# Mutations in a minibinder against a P/Homo B domain-containing protein

The target was a P/Homo B domain-containing protein from a Saprospiraceae bacterium. Its site consisted mainly of β-strands and their adjoining loops. All structures and effects on binding described here came from calculation rather than experiment.

Target sequence: MEYWKKRVINKQIPDNDPNGLIDRINIDKNLTVKKVSVEVNISHSFTGDLSIELTSPDGINKTLLEPSRIPGTNLSSVFKGAITRVFKDINAEGEWTIKVIDSGARDSGMLIDWTLQLELESQEETEIFINDVASLHSIQRCHQGGKIVEMSAFVKIFHSHIGDMTINLISPSGRTLLLHQKVGGSIPHLVKSFDSTVLKSFVGDYAKGLWTLKITDSLKGDTGRLVKWKLDIKTSE

Starting binder, 81 residues: MDSELIHIGPVDPKTGRVRIIVRDEDGRTIVAPVKKSPEELIELLRRAESIEDVYKILEENKDPDDEVKELPPGAPLRRRR

Here is the predicted structure of the unmutated complex.
């Protein structure tokens, strides 16, 4: 899914100020980022002195443009591909910050506008949202025979408040393990691995059958989705 | 451990349906509303021995007037060929 926002701001870039000009775009999509593209339009008397940084909502920072020291009077550029790959697989929701720094004296310029374009994972057709006070059951069938000797899990969830969630892993025999209970407060994601020490209560159970990840949201009005979960199981034969 | 993936949503209080999503190992994805609780669906699915049994369970537990959707295969499941 492609999603973009543009801000037309027409603000002067502070001359020779290491704090620069800062502007923000808020993204209200609780979705995984696949790609980032940033377009900027700057009117400036010496663009070779400019640097541009992008900061994601969770604080990942990338320099998109370093000062070239090459004379130029205006900048109309798109930053995409490898230079923005650092933002892949993060949660898109929240404030994205651009910072434009003019490291030269006696130059003048204006950030006219900028566009944040995101390619996001599509959610409508293949995922169930965690939007209500209710339970989501996500089920995977294990075909692997034998008794469990070692096991690990990975869970990725976007949610407006992970502190409102309870997560249980349920084995084919009905053995239930609490993975997460109402901690993390307003943190907008859970990306967590559970190693064989955490999952040791399943050792000795038969692996074959239905494995259930049960997610319960305790408060109305929260939004979220299960992105994926995975089990890695080693068995004895 | 990745084969078929089944998501079972909550009961919709307005319709009494549960939205179920089934993705097989080839990435074929079906979305159906069914007239069973999540717990009842899990018990039925526990007895299924094949993906065809799963599809039969879905067909048997939907209202004839409800629509089953088939979606394009998803890209993120590495087990697709």
């Amino acid at each position: 899914m492609e999603y973009w926002k543009k801000r037309v701001i027409n603000k002067q870039i502070p001359d020779n100020d290491p704090n620069g000009l800062i502007d923000r775009i808020n993204i209200d999509k609780n979705l995984t980022v696949k790609k980032v593209s940033v377009e900027v339009n700057i009117s400036h008397s010496f663009t070779g002195d400019l640097s541009i940084e992008l900061t994601s909502p969770d604080g990942i920072n990338k320099t998109l443009l370093e000062p070239s020291r090459i004379p130029g009077t205006n900048l109309s550029s798109v930053f995409k591909g490898a230079i923005t790959r650092v933002f892949k697989d993060i949660n898109a929701e929240g404030e994205w910050t651009i910072k434009v720094i003019d490291s030269g004296a006696r130059d003048s310029g204006m950030l006219i506008d900028w566009t944040l374009q995101l390619e996001l994972e599509s959610q409508e057709e293949t995922e169930i949202f965690i939007n209500d006070v209710a339970s989501l059951h996500s089920i995977q069938r294990c075909h692997q025979g034998g008794k469990i000797v070692e096991m690990s899990a990975f869970v990725k969830i976007f949610h407006s408040h992970i502190g409102d969630m309870t997560i249980n892993l349920i084995s084919p025999s009905g053995r239930t393990l609490l993975l997460h209970q109402k901690v993390g407060g307003s943190i907008p994601h859970l990306v967590k691995s559970f190693d064989s020490t955490v999952l040791k209560s399943f050792v000795g159970d038969y692996a074959k059958g239905l494995w259930t990840l049960k997610i319960t949201d305790s408060l109305k009005g929260d939004t979220g989705r299960l992105v994926k979960w995975k089990l890695d199981i080693k068995t004895s034969e | 451990m990745d084969s078929e993936l089944i998501h079972i949503g909550p009961v919709d209080p307005k319709t009494g349906r549960v939205r179920i999503i089934v993705r097989d190992e080839d990435g074929r994805t079906i979305v159906a509303p069914v007239k069973k609780s999540p717990e009842e669906l899990i018990e039925l699915l526990r007895r299924a021995e094949s993906i065809e049994d799963v599809y039969k369970i879905l067909e048997e537990n939907k209202d004839p007037d409800d629509e089953v959707k088939e979606l394009p295969p998803g890209a993120p499941l590495r087990r697709r060929r």

Initially, binder Ile6 and Ile8 paired through their backbones with target Ile139 and His137. Binder Ile42, in the first helix, covered the same target residues, and binder Glu4 formed a salt bridge with target Arg141. Below, residues belong to the binder unless assigned to the target.

## 1. Glu4→Gln and Ile42→Val

With Glu4→Gln and Ile42→Val, predicted binding was reduced relative to the start. In the N-terminal loop, the salt bridge to target Arg141 became a hydrogen bond, while the shorter valine reached target His137 but no longer Ile139. The pose also shifted. Either mutation could have been responsible, and neither was kept.

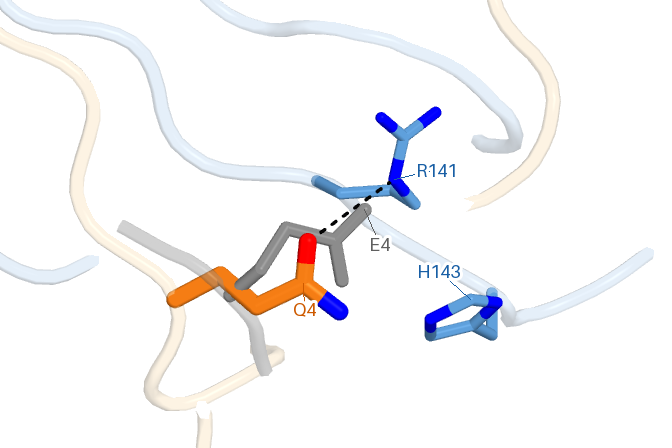
Glu4→Gln near target Arg141 and His143, with the old side chain gray, the new one orange and target residues blue. Only one of the repeated predictions is pictured each time, with dashes for its possible hydrogen bonds; a bond that most other predictions lack is treated as absent in the text.

## 2. Arg79→Phe

Arg79→Phe was strongly favored by the calculation. The arginine, in the C-terminal loop, had made no lasting target contact, whereas phenylalanine nestled against target Ile128, Val133 and Leu136. Burying this hydrophobic patch probably drove the gain. The pose shifted too, and Leu5 and His7 reached target Glu127. This became the best design so far.

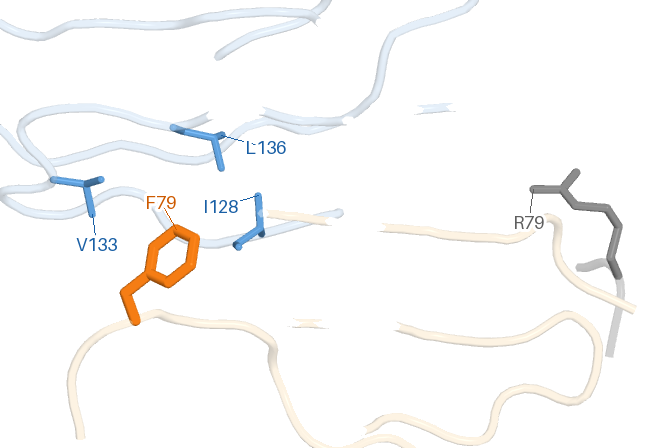
Arg79→Phe with target Ile128, Val133 and Leu136, the old binder superimposed on the new pose.

## 3. Leu5→Arg

Leu5→Arg was predicted to diminish binding. This first-strand position traded its contact with target Glu127 for a salt bridge to target Glu125 and contact with Gln140. His7 also lost its hold on target Glu127 and Leu136, which the new charge pair may not have offset. Leucine was retained.

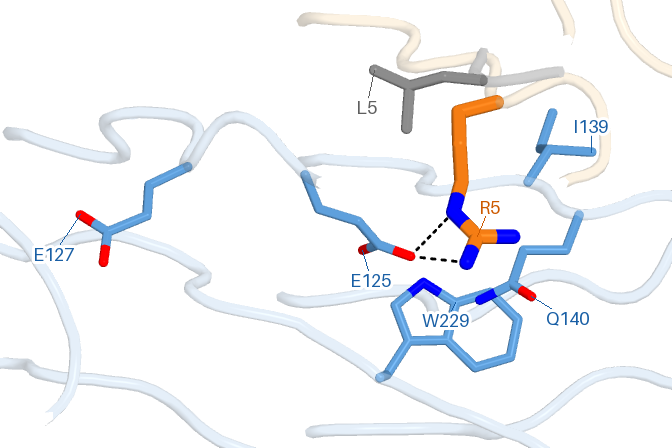
Leu5→Arg with target Glu125, Glu127, Ile139, Gln140 and Trp229.

## 4. Arg46→Trp

For Arg46→Trp, the predicted effect was strongly negative. The first-helix arginine had hydrogen-bonded to the backbone of target Pro172, but tryptophan only grazed target Arg141, Pro172 and Leu210. Leu5 and His7 also parted from target Glu127. The bulky indole may have fitted poorly here, and it was discarded.

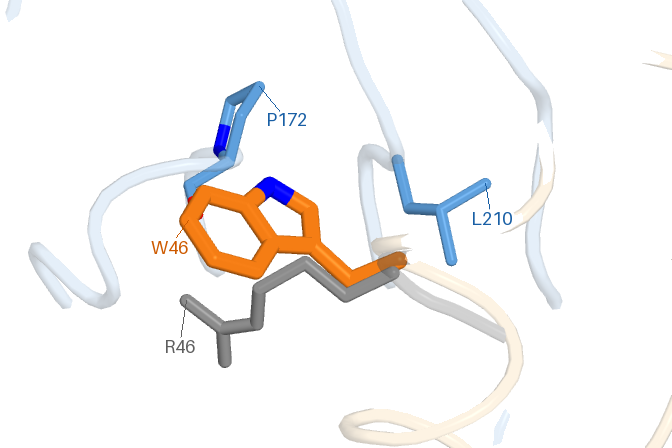
Arg46→Trp with target Pro172 and Leu210, the old binder superimposed on the new pose.

## 5. Arg46→Tyr

Arg46→Tyr left predicted binding essentially unchanged. Tyrosine gave up the hydrogen bond but rested against target Pro172 and Leu210, apparently an even exchange. This suggested that tryptophan's difficulty lay in its size or shape rather than in the lost bond alone. Arginine stayed.

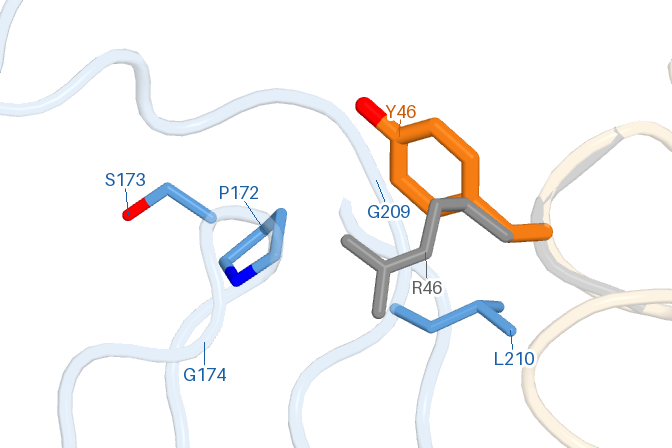
Arg46→Tyr with target Pro172, Ser173, Gly174, Gly209 and Leu210.

## 6. Leu5→Tyr and Arg80→Asn

The pair Leu5→Tyr and Arg80→Asn was disfavored by the calculation. Tyrosine left target Glu127 and merely brushed Ile139, while His7 lost its contacts with target Glu127 and Leu136. Loop position 80 had no persistent contact in either form. A poor fit of the ring was plausible but not isolated, and both mutations were dropped.

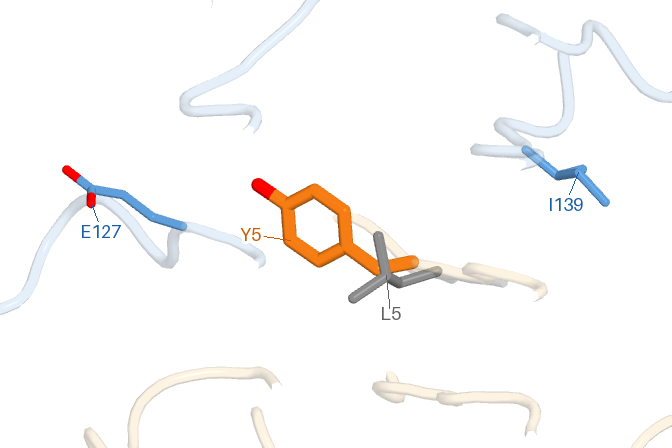
Leu5→Tyr with target Glu127 and Ile139.

## 7. Ile42→Leu and Leu77→Phe

Together, Ile42→Leu and Leu77→Phe were predicted to diminish binding sharply. Leu42 kept contact with target Ile139 but lost His137. In the C-terminal loop, Phe77 retained the backbone hydrogen bond to target Phe129 and added one to Glu127, but lacked leucine's packing against target Glu127 and Ile128. Either packing loss could have mattered, and neither mutation was kept.

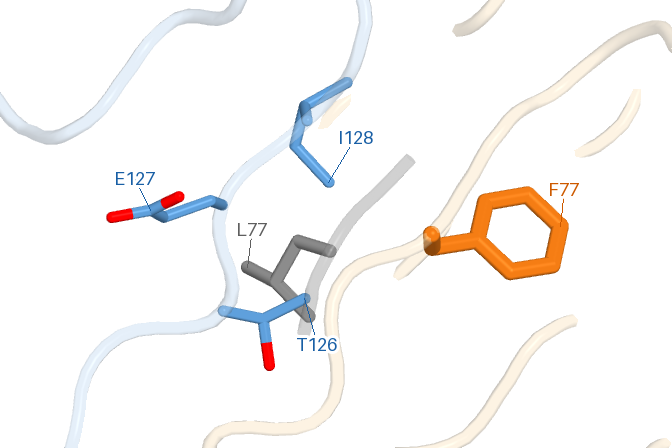
Leu77→Phe with target Thr126, Glu127 and Ile128, the old binder superimposed on the new pose.

## 8. Asp2→Ser and Asp66→Ser

With Asp2→Ser and Asp66→Ser, predicted binding was improved. Neither loop aspartate had engaged the target consistently. Ser2 now lay against target Arg141 and formed a backbone hydrogen bond with it, although Glu4 lost its salt bridge there. Ser66 made no lasting contact. Ser2 was the likelier contributor, but the mutations were not separated. Both joined Phe79 in the best design so far.

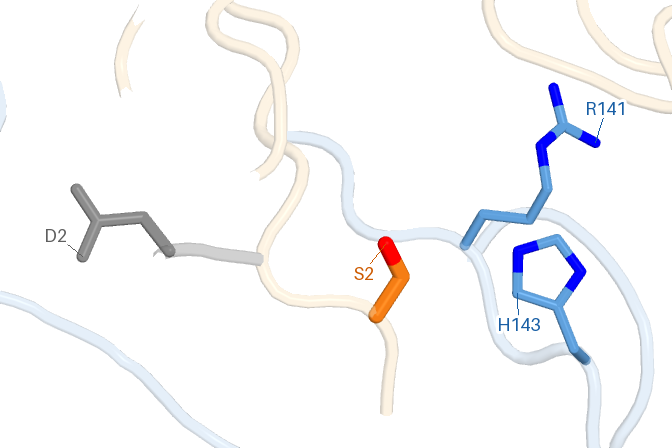
Asp2→Ser with target Arg141 and His143, the old binder superimposed on the new pose.

## 9. Leu5→Arg

Leu5→Arg, on this new background, had a roughly neutral predicted effect. Arginine kept leucine's contact with target Gln140, left Glu127 and again paired with Glu125. Glu4 regained its salt bridge to target Arg141, while Arg23 lost its own to target Glu127. These changes may have balanced, and leucine remained.

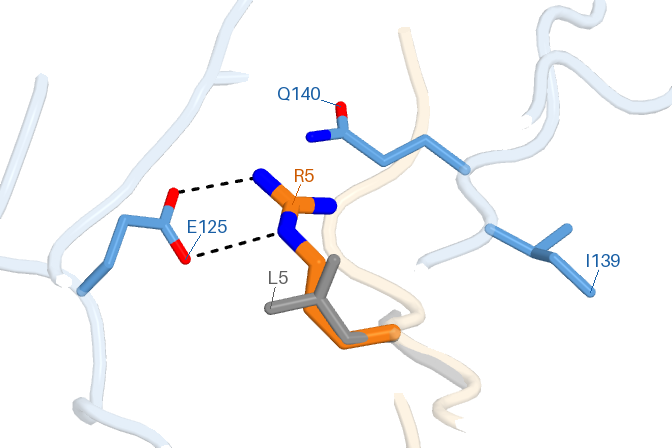
Leu5→Arg with target Glu125, Ile139 and Gln140, the old binder superimposed on the new pose.

## 10. Leu77→Phe

Leu77→Phe alone was strongly disfavored by the calculation and was discarded. As in design 7, an added backbone hydrogen bond replaced packing against target Glu127 and Ile128, and Leu5 and His7 lost touch with target Glu127. This mutation thus sufficed for a large predicted loss, perhaps because the rigid ring could not settle where leucine had.

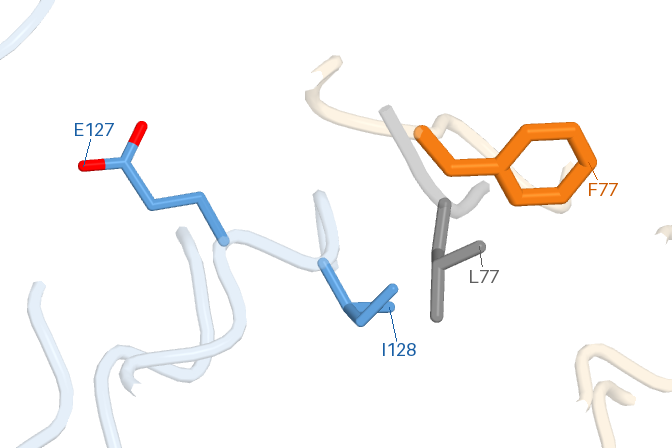
Leu77→Phe with target Glu127 and Ile128.

## 11. Pro10→Gln

The predicted effect of Pro10→Gln was negative. The loop proline had leaned on target Val133, whereas glutamine made backbone hydrogen bonds with target Ala134 and Ser135. Leu5 lost its contacts with target Glu127 and Gln140. Proline's nonpolar contact and rigidity were possibly worth more than the new bonds, and it was retained.

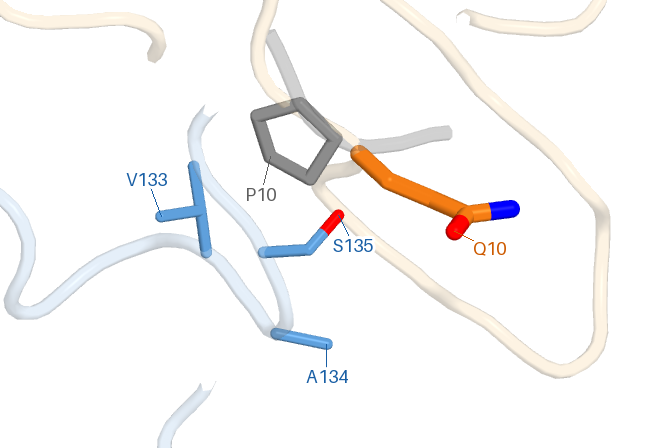
Pro10→Gln with target Val133, Ala134 and Ser135.

## 12. Ser3→Gly and Asn61→Asp

Ser3→Gly combined with Asn61→Asp reduced predicted binding. Neither position, in the N-terminal loop and second helix respectively, touched the target consistently before or after. Ser2 and Glu4 gained polar contacts with target Arg141, while Arg46 lost its bond to target Pro172. The contacts gave no clear explanation, and both mutations were dropped.

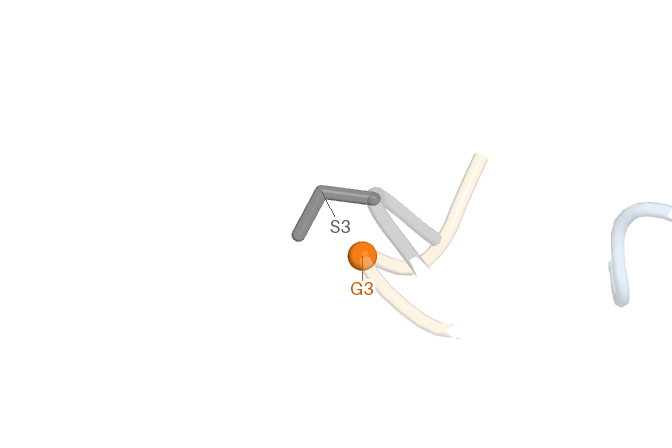
Ser3→Gly, with no target residue close enough to be drawn.

## 13. Leu5→Arg and Leu58→Ile

After Leu5→Arg and Leu58→Ile, predicted binding was about the same. Arg5 touched target Gln140 but not Glu127, and formed no salt bridge. Position 58, in the second helix, remained out of steady contact. Glu4 again gained a salt bridge as Arg23 lost one, possibly a balanced trade. Neither mutation was adopted.

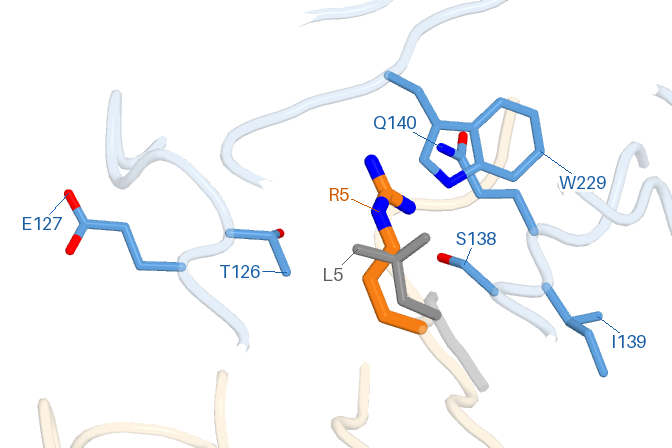
Leu5→Arg with target Thr126, Glu127, Ser138, Ile139, Gln140 and Trp229.

## 14. Glu4→Lys

Glu4→Lys was disfavored by the calculation. Both side chains only skimmed target Ile139 and Gln140, although Met1 lost contact with target Leu231. Direct contacts explained little, but a positive charge near target Arg141 may have been unfavorable. Glutamate was kept.

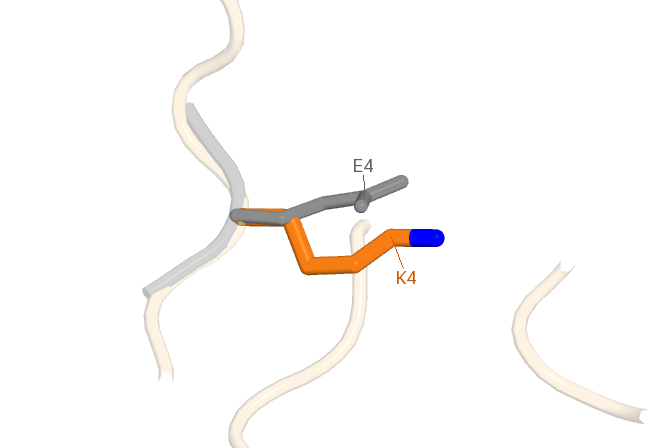
Glu4→Lys, with no target residue close enough to be drawn.

## 15. Leu5→Arg and Pro33→Glu

Leu5→Arg with Pro33→Glu made no appreciable difference to predicted binding. Arg5 again kept target Gln140 and left Glu127, while third-strand position 33 had no lasting contact either way. Gains by Ser2 and Glu4 at target Arg141 may have offset His7's losses at target Glu127 and Leu136. Similar His7 losses therefore could not alone explain design 3. Neither mutation was carried forward.

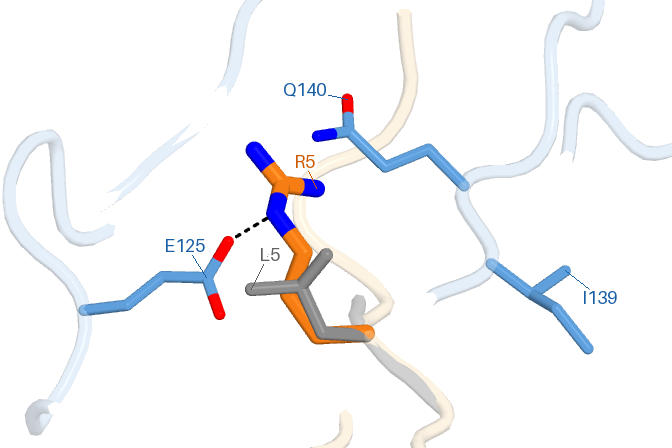
Leu5→Arg with target Glu125, Ile139 and Gln140, the old binder superimposed on the new pose.

## The best design and the target's preferences

Design 8, carrying Asp2→Ser, Asp66→Ser and Arg79→Phe, was the best overall. Its predicted binding was greatly improved over the start, and its interface was modelled with confidence.

Final sequence: MSSELIHIGPVDPKTGRVRIIVRDEDGRTIVAPVKKSPEELIELLRRAESIEDVYKILEENKDPDSEVKELPPGAPLRFRR

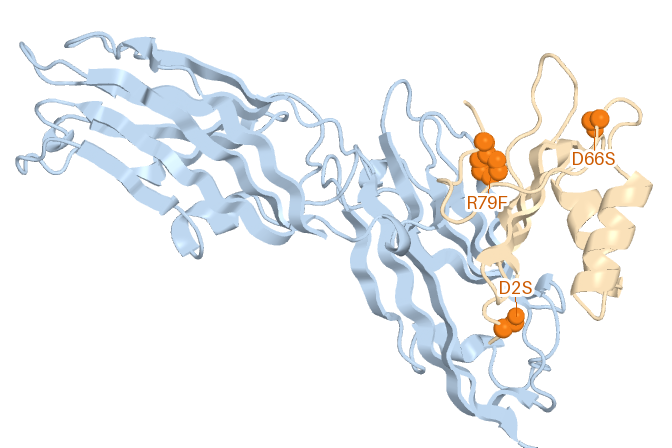
The final complex, with the target pale blue, the binder pale orange and side chains that differ from the start as orange spheres.

The predictions favored a binder strand paired with target His137 and Ile139 through Ile6 and Ile8, with His7 hydrogen-bonding to target Glu127 and Ser138. Ile42 covered this pairing, and its replacements appeared only in disfavored double mutants. Target Arg141 was held by the backbones of Ser2, Leu45 and Ala48, and Met1 lay against target Trp211 and Leu231.

The clearest gain came from an aromatic side chain at position 79, over target Ile128, Val133 and Leu136. Nearby, the calculation preferred aliphatic leucine at 77 and proline at 10. Position 46 accepted arginine or tyrosine, and arginine at 5 at best matched leucine. The predictions argued most strongly against phenylalanine at 77 and tryptophan at 46, and also against lysine at 4 and glutamine at 10. Added hydrogen bonds or salt bridges brought no predicted gain where they replaced existing side-chain packing.